Nanobody mutations at the surface of a Parcubacteria Hsp20 protein

The surface covered by the nanobody is formed by several β-strands, adjoining loops and a helical segment of an Hsp20/alpha crystallin family protein from Candidatus Parcubacteria bacterium. All structures and effects on binding described here are computed, and none is measured.

Target sequence: MGFLEKLKKEKEIKEEKEEKIQNEDWLEKEGEVPVDVYQTKDYVVLEVPVAGVKPTDLEIYTEGDQVVIEGQRKVPEEDRDYLIQECFWGRFSRIVKIPIEVDFEKVEASLKDGLLIIKIPKISKTSGRKKITIK

Starting nanobody (VHH): EVQLQESGGGLVQAGGSLRLSCAASGRTSSLYYMGWFRQAPGKEREFVAEISRKGSLTYYADSVKGRFTISRDNAKNTVYLQMNSLKPEDTAVYYCAAQELGSRRYDYWGQGTQVTVSS

A model of the two together, with the target as the first chain:
Amino acid sequence: MGFLEKLKKEKEIKEEKEEKIQNEDWLEKEGEVPVDVYQTKDYVVLEVPVAGVKPTDLEIYTEGDQVVIEGQRKVPEEDRDYLIQECFWGRFSRIVKIPIEVDFEKVEASLKDGLLIIKIPKISKTSGRKKITIK
Amino acid sequence: EVQLQESGGGLVQAGGSLRLSCAASGRTSSLYYMGWFRQAPGKEREFVAEISRKGSLTYYADSVKGRFTISRDNAKNTVYLQMNSLKPEDTAVYYCAAQELGSRRYDYWGQGTQVTVSS
Repeated sequence: MGFLEKLKKEKEIKEEKEEKIQNEDWLEKEGEVPVDVYQTKDYVVLEVPVAGVKPTDLEIYTEGDQVVIEGQRKVPEEDRDYLIQECFWGRFSRIVKIPIEVDFEKVEASLKDGLLIIKIPKISKTSGRKKITIK
Repeated sequence: EVQLQESGGGLVQAGGSLRLSCAASGRTSSLYYMGWFRQAPGKEREFVAEISRKGSLTYYADSVKGRFTISRDNAKNTVYLQMNSLKPEDTAVYYCAAQELGSRRYDYWGQGTQVTVSS
């Protein structure tokens, strides 16, 4: 068995294992995309590197005190004979609990240069007190 | 607990169309992705299509791309599979499945509905 034939056999075995792993990962898909969460004076900000992902490939919403990030990184339609494949392709998701009081009705999201940025304004105690009127 | 009930299966000639429905009942507010799988006689169950909670992300098996369309009506807690240009190899029992938010797998399964495509 020549060197090239051995490499092709190893790729075929790897592809079979990756198909099974992808099916299990697909069924076990949770928390696979990395996220930075930080705060400024007025905002909680999430930053998510999603290179190659289009806005139409993302679905972002809130559920209770959580931000849910869904997406897919679509494999280009070219034939590919991978020599190295370390990037994740396919469906991904992340659920992030926001431990600070924020206005989940005013979430803003943007995608620039493969970086998803989600900004959520904080709720201050001063804003919560402005409703008091004595007459 | 969630229950899933499929409907819309039947006998259709090749080239025809069917629309499957899957109604979810019970604690449906925690449902996440919903999807369709199928199992032909003598074969293992295989993925057909899935749709995200808000309906904007969809995935299809290569064998059905361009022919099948998954959609979702969350007000009715129902997911649909529009099957066009049907082929005899689409003959199978079609199962609806639903994933609970935060789960790593499809947690709920329907009883299945038979689709038979005659040549």

Residues are numbered sequentially along each chain, without an antibody numbering scheme. Every mutation is in the nanobody, and each design is built on and compared with the template, the best design up to that point.

Design 1, p.Arg53Trp/p.Arg104Tyr, is strongly disfavored by the calculation. In the template, Arg53 of CDR2 rests against target Tyr61 and forms a salt bridge with Glu63, while Arg104 of CDR3 only grazes target Leu27, Glu28 and Glu30. The variant cannot be placed reliably. Removing positive charge from beside acidic residues is a plausible cause, although added bulk may also matter.

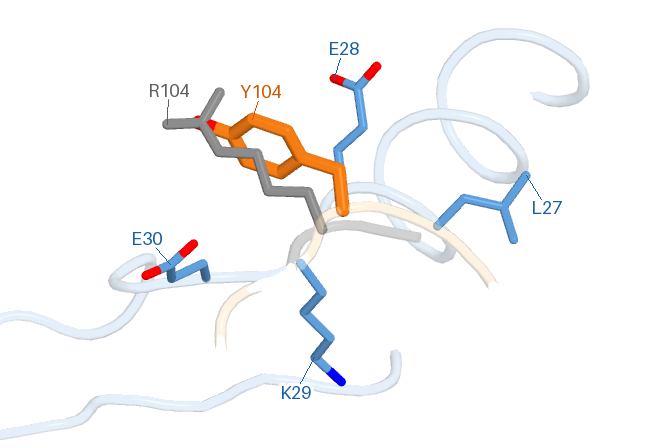
p.Arg104Tyr overlaid on the template pose near target Leu27, Glu28 and Glu30, with the old side chain gray, the new one orange and target residues blue. These views use one predicted model apiece and draw its polar contacts as dashes; only those that persist from model to model count as bonds in the text.

Design 2, p.Tyr33Thr/p.Ser52Gly, is predicted to destabilize the complex severely. Tyr33 of CDR1 lies against target Arg91, and Ser52 of CDR2 hydrogen-bonds to target Glu59. No dependable binding mode emerges for the variant. Threonine probably lacks the reach of the ring, and glycine has no hydroxyl to offer, but the losses cannot be separated.

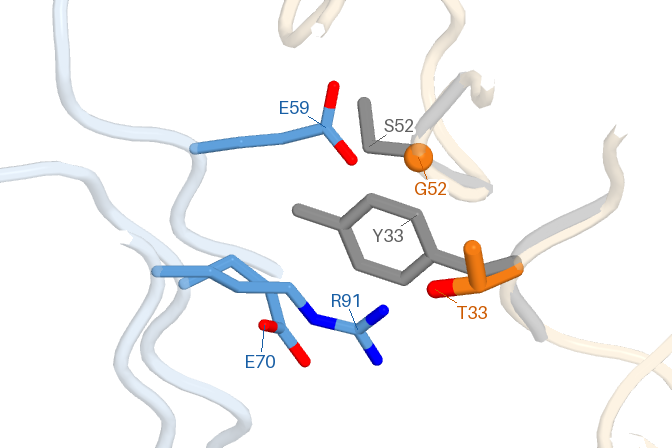
p.Tyr33Thr/p.Ser52Gly overlaid on the template pose, with target Glu59, Glu70 and Arg91.

With p.Tyr32Phe/p.Ser56Thr, design 3 leaves predicted stability essentially unchanged. Tyr32 of CDR1 hydrogen-bonds to target Glu70 and Ser93, whereas phenylalanine gives up those bonds and lies against Val68 and Glu70. Thr56 in CDR2 keeps serine's backbone and side-chain hydrogen bonds to target Glu59 and adds some packing. Either the tyrosine hydroxyl contributes little or the new packing offsets its loss. The starting nanobody remains the template.

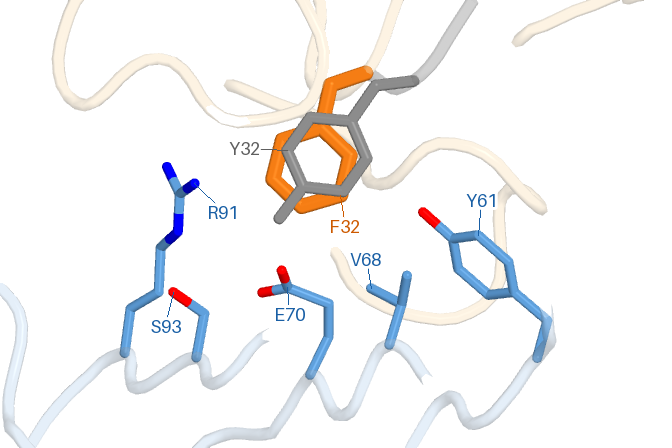
p.Tyr32Phe beside target Val68, Glu70 and Ser93.

Design 4 carries p.Tyr32Arg/p.Leu57Tyr/p.Tyr59Arg and is favored by the calculation. Arg32 replaces the tyrosine's hydrogen bonds with salt bridges to target Glu30 and Glu70. In CDR2, Leu57 lies across target Asp57, Leu58, Glu59, Glu70 and Gly71, while its replacement hydrogen-bonds to Glu28 and packs against Gln72 and Arg91. Nanobody position 59 leaves target Gly71, Gln72 and Arg91, and as arginine it pairs with Glu28 and hydrogen-bonds to the Trp26 backbone.

The pose shifts as well. Nanobody Ser29 and Tyr33 gain hydrogen bonds, while the salt bridges from nanobody Glu50 to target Arg91 and from nanobody Arg53 to target Glu63 are lost. Better charge complementarity with an acidic surface may explain the net gain, though no mutation is isolated. Design 4 becomes the template.

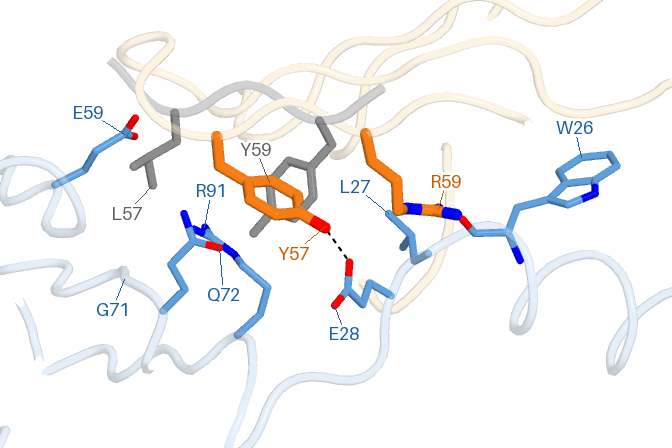
p.Leu57Tyr/p.Tyr59Arg with target Trp26, Glu28, Gln72 and Arg91.

For design 5, p.Tyr57Trp/p.Leu101Pro, a large destabilization is predicted. Trp57 loses the tyrosine's hydrogen bond to target Glu28 and settles against Asp57, Gly71 and Gln72 in a shifted pose. Leu101 of CDR3 covers target Glu63, Val68 and Ile95, but proline only brushes Glu63. Uncovering this partly hydrophobic patch is probably costly, and proline may also distort the loop.

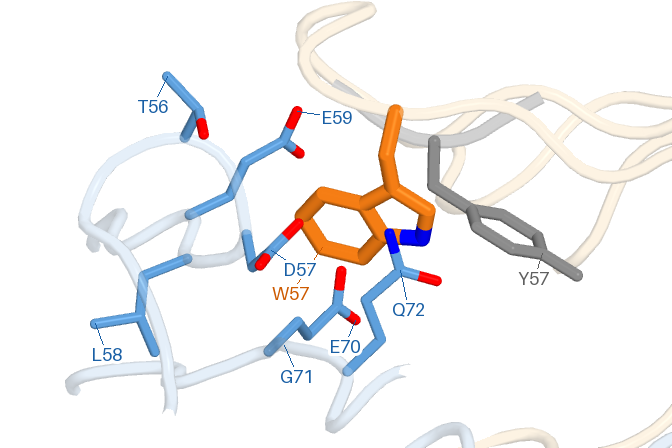
p.Tyr57Trp near target Asp57, Gly71 and Gln72.

Design 6, p.Lys54Leu/p.Ser56Ala, is predicted to stabilize the complex. Both CDR2 positions keep their backbone hydrogen bonds and packing with target Glu59, and Leu54, like the lysine, lies against target Tyr61. The hydrogen bond from Lys54 to the target Ile60 backbone disappears, as does that from the Ser56 side chain to Glu59. The contacts do not readily explain the gain, though less polar side chains may be cheaper to bury. Both mutations enter the template.

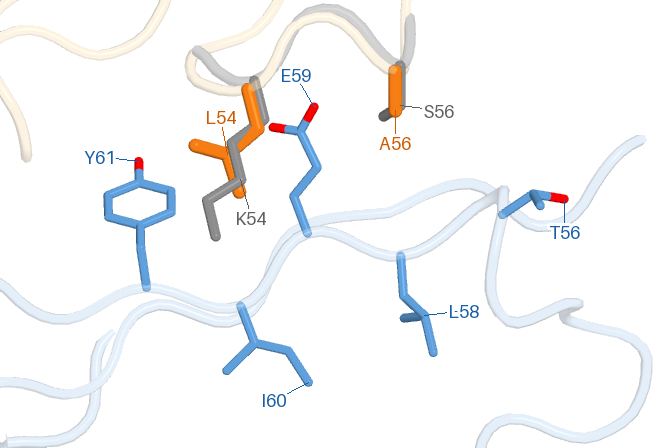
p.Lys54Leu/p.Ser56Ala alongside target Glu59, Ile60 and Tyr61.

The calculation disfavors p.Tyr57Trp/p.Gly102Glu, design 7. Trp57 again gives up the bond to target Glu28, this time spreading over Asp57, Leu58, Glu70, Gly71, Gln72 and Arg91 and hydrogen-bonding to the Glu70 backbone. In CDR3, Glu102 packs against target Ile95, which glycine hardly reaches. The broader contact brings no benefit, perhaps because a carboxylate now sits against a hydrophobic residue, or because the pose moves and nanobody Ser29 and Tyr33 lose hydrogen bonds.

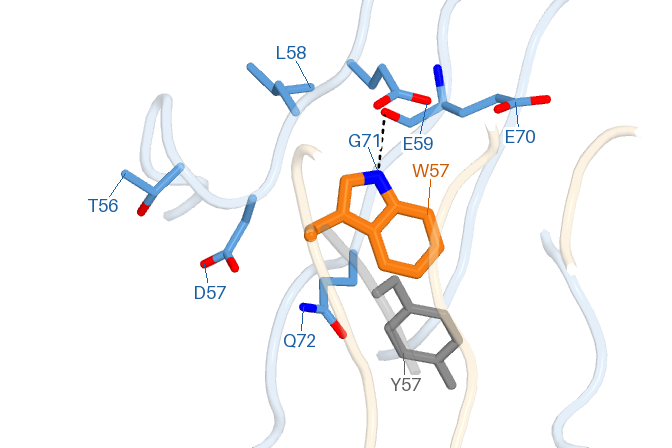
p.Tyr57Trp among target Asp57, Leu58, Glu70, Gly71 and Gln72.

Design 8, p.Tyr33Arg/p.Arg53Lys/p.Tyr57Lys, is heavily disfavored by the calculation. In the template, Tyr33 hydrogen-bonds to target Arg91, Arg53 rests on target Tyr61, and Tyr57 contacts target Glu28, Gln72 and Arg91. The variant's placement is uncertain. Both tyrosines become cations where they had touched Arg91, so repulsion is a reasonable inference. Added positive charge is evidently not enough, even on an acidic target.

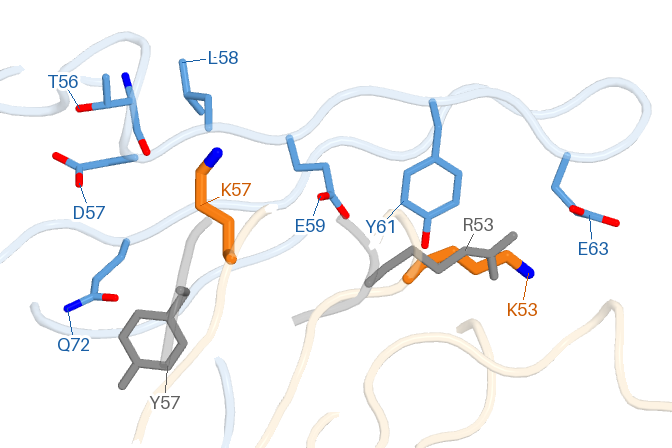
p.Arg53Lys/p.Tyr57Lys near target Asp57, Glu59, Tyr61 and Glu63.

In design 9, p.Glu50His/p.Arg105Tyr is predicted to destabilize the complex greatly. Glu50 of CDR2 sits close to the like charge of target Glu28, and Arg105 of CDR3 makes only slight contact with target Leu27. The variant yields no trustworthy pose, which these contacts do not explain, since removing a repulsion would be expected to help.

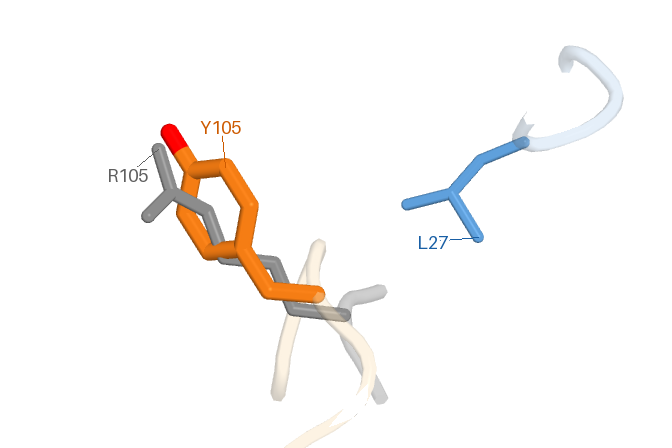
p.Arg105Tyr overlaid on the template pose beside target Leu27.

Design 10 introduces p.Arg32Tyr/p.Arg59Phe and is strongly disfavored by the calculation. Neutral rings cannot reproduce the salt bridges from Arg32 to target Glu30 and Glu70, or from Arg59 to target Glu28. No reliable complex is obtained, suggesting that this template depends on at least one of these arginines.

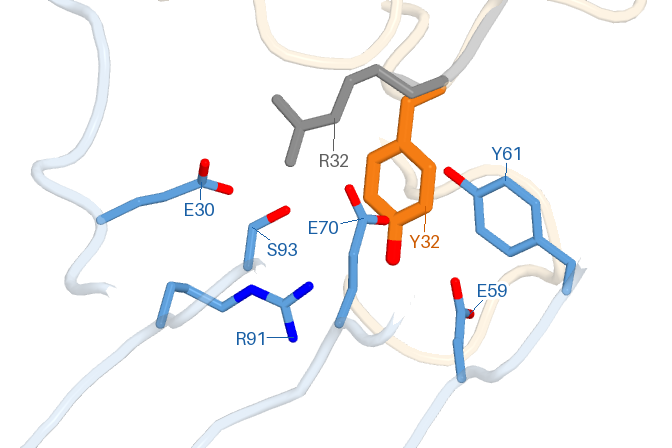
p.Arg32Tyr overlaid on the template pose, with target Glu30, Glu70 and Ser93.

A sharp destabilization is predicted for p.Leu101Tyr/p.Gly102Trp, design 11. Leu101 already fits against target Glu63, Val68 and Ile95, and Gly102 lies just within reach of Ile95. The variant has no well-defined position on the target. Adjacent large rings may overcrowd the patch, and replacing glycine may restrict the shape of CDR3.

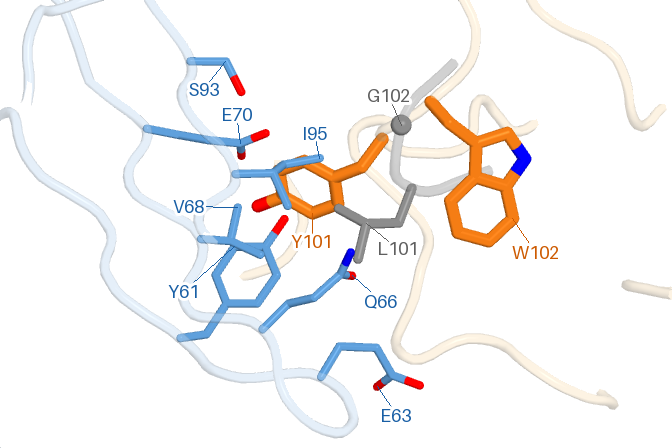
p.Leu101Tyr/p.Gly102Trp overlaid on the template pose near target Glu63, Val68 and Ile95.

Design 12, p.Arg32Asn/p.Leu101His, is also strongly disfavored by the calculation. Asparagine lacks the charge and length with which Arg32 reaches target Glu30 and Glu70, and histidine puts a polar ring where leucine meets target Val68 and Ile95. Either change could account for the absence of a credible pose.

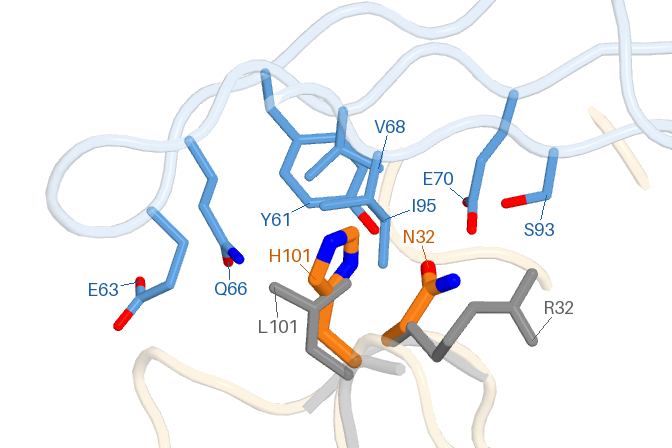
p.Arg32Asn/p.Leu101His overlaid on the template pose, with target Val68, Glu70 and Ile95.

With p.Ala56Phe/p.Arg105Asn, design 13 is predicted to destabilize the complex markedly. Ala56 sits against target Glu59 and bonds to it through the backbone, while Arg105 is marginally in contact with target Leu27. The variant's binding mode is unresolved. A position that accommodates serine, threonine and alanine may have no room for phenylalanine, although Arg105 is also replaced in design 9 and may matter more than its contact suggests.

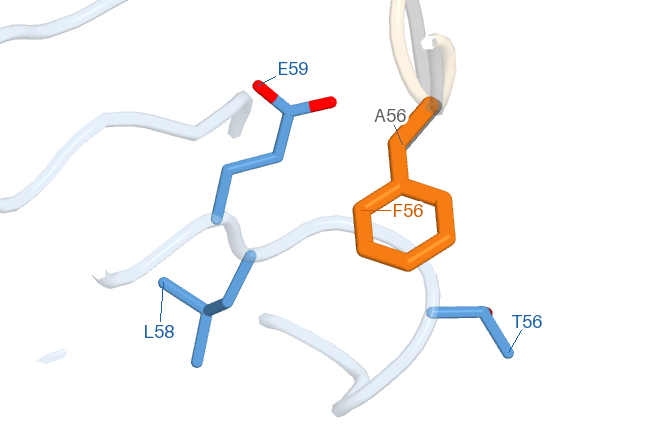
p.Ala56Phe overlaid on the template pose near target Thr56, Leu58 and Glu59.

Design 14, p.Leu54Tyr/p.Arg104Asn, is disfavored by a wide margin in the calculation. Leu54 lies against target Glu59 and Tyr61, and in this template Arg104 forms a salt bridge with target Glu30. The variant cannot be positioned with any certainty. Asparagine forfeits the charge pair, and a rigid ring may fit position 54 less well than leucine or lysine.

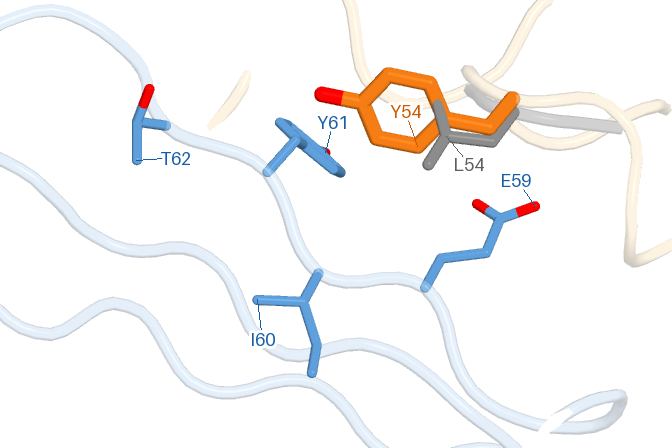
p.Leu54Tyr overlaid on the template pose beside target Glu59, Ile60 and Tyr61.

For p.Arg32Tyr/p.Arg59Tyr, design 15, the calculation predicts a large destabilization. As in design 10, the charges facing target Glu28, Glu30 and Glu70 are removed and no convincing pose remains. Both tyrosines are present in the starting nanobody, so their effect appears to depend on the other mutations, possibly the nearby Tyr57.

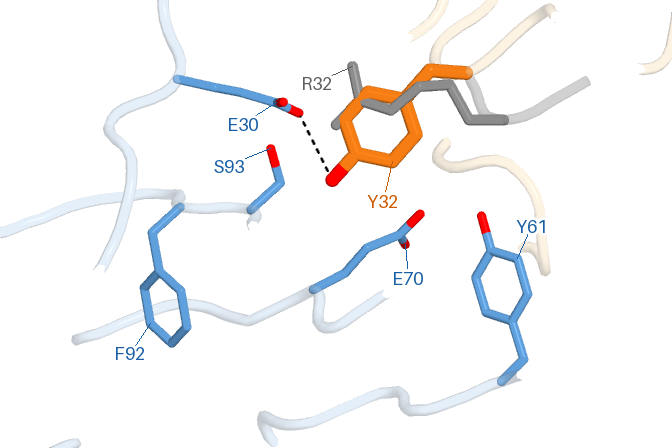
p.Arg32Tyr with target Glu30, Glu70 and Ser93.

Design 16, p.Tyr57Leu/p.Arg59His, is predicted to stabilize the complex. Both positions give up their bonds to target Glu28. The restored Leu57 lies across target Asp57, Glu59, Glu70, Gly71 and Gln72, while His59 leaves the target Trp26 backbone to hydrogen-bond to Gln72 and pack against Arg91. Elsewhere, nanobody Arg32 gains a hydrogen bond to target Ser93, and nanobody Tyr33 trades its bond to Arg91 for packing against Glu70. The pair may simply fit the strands better, and Arg59 is dispensable in this combination. Design 16 becomes the template.

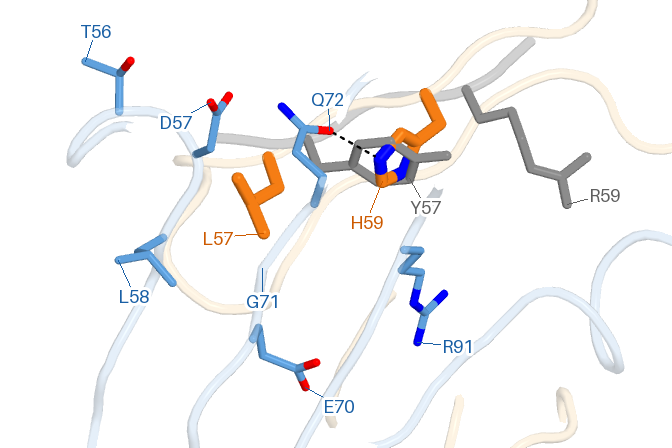
p.Tyr57Leu/p.Arg59His with target Asp57, Glu70, Gly71, Gln72 and Arg91.

Design 17, p.Leu54Lys/p.Ala56Ser/p.Leu101Ile, has no appreciable effect on predicted stability. Lys54 makes the same contacts as leucine, Ser56 regains its side-chain hydrogen bond to target Glu59, and Ile101 keeps target Glu63 and Ile95 but loses Val68. Since this reverses design 6 without evident cost, that gain either depends on context or is made up by isoleucine. The template is retained.

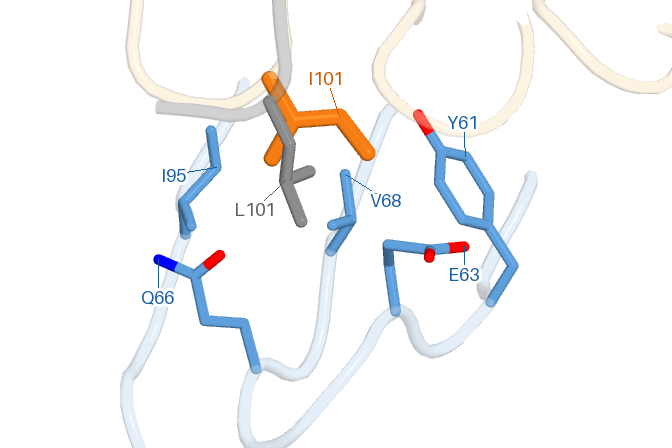
p.Leu101Ile beside target Glu63, Val68 and Ile95.

The best design overall is design 16, which is strongly favored over the starting nanobody by the calculation and has a confidently predicted interface. Its net changes are p.Tyr32Arg/p.Lys54Leu/p.Ser56Ala/p.Tyr59His.

Final nanobody: EVQLQESGGGLVQAGGSLRLSCAASGRTSSLRYMGWFRQAPGKEREFVAEISRLGALTHYADSVKGRFTISRDNAKNTVYLQMNSLKPEDTAVYYCAAQELGSRRYDYWGQGTQVTVSS

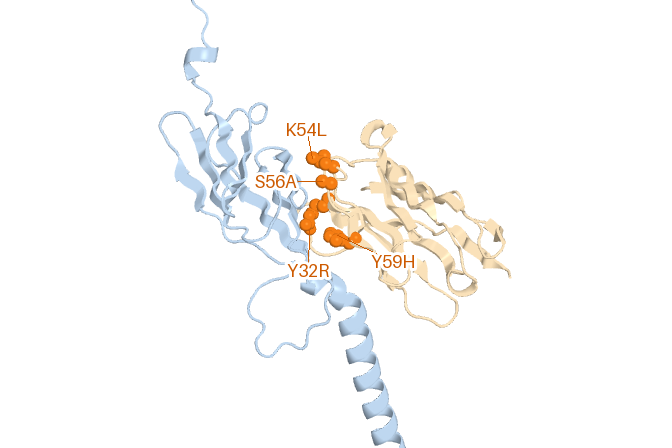
The final complex, with the target pale blue, the nanobody pale orange and side chains that differ from the start as orange spheres.

The predictions favor a binder that grips target Glu59 through the CDR2 backbone at positions 53 to 56 and the Ser52 hydroxyl. Within that loop they accept leucine or lysine at 54 and a small residue at 56, with Leu57 across the strands and His59 against target Gln72 and Arg91. In CDR3 they favor a branched aliphatic residue at 101, over target Val68 and Ile95, followed by glycine. Nanobody Phe47 and Tyr106 supply aromatic packing against target Trp26.

Charge is favored where it has a partner: nanobody Arg32 with target Glu30 and Glu70, Arg53 with target Glu63, and Arg104 with target Glu30. Target Arg91 is met by nanobody Glu50, Tyr33 and Gln99. The predictions argue against large rings at nanobody positions 53, 54, 56 and 102, tryptophan at 57, proline or a ring at 101, cations at 33 and 57, and replacement of Arg104 or Arg105. Because every design combines mutations, each preference for a single position remains an inference.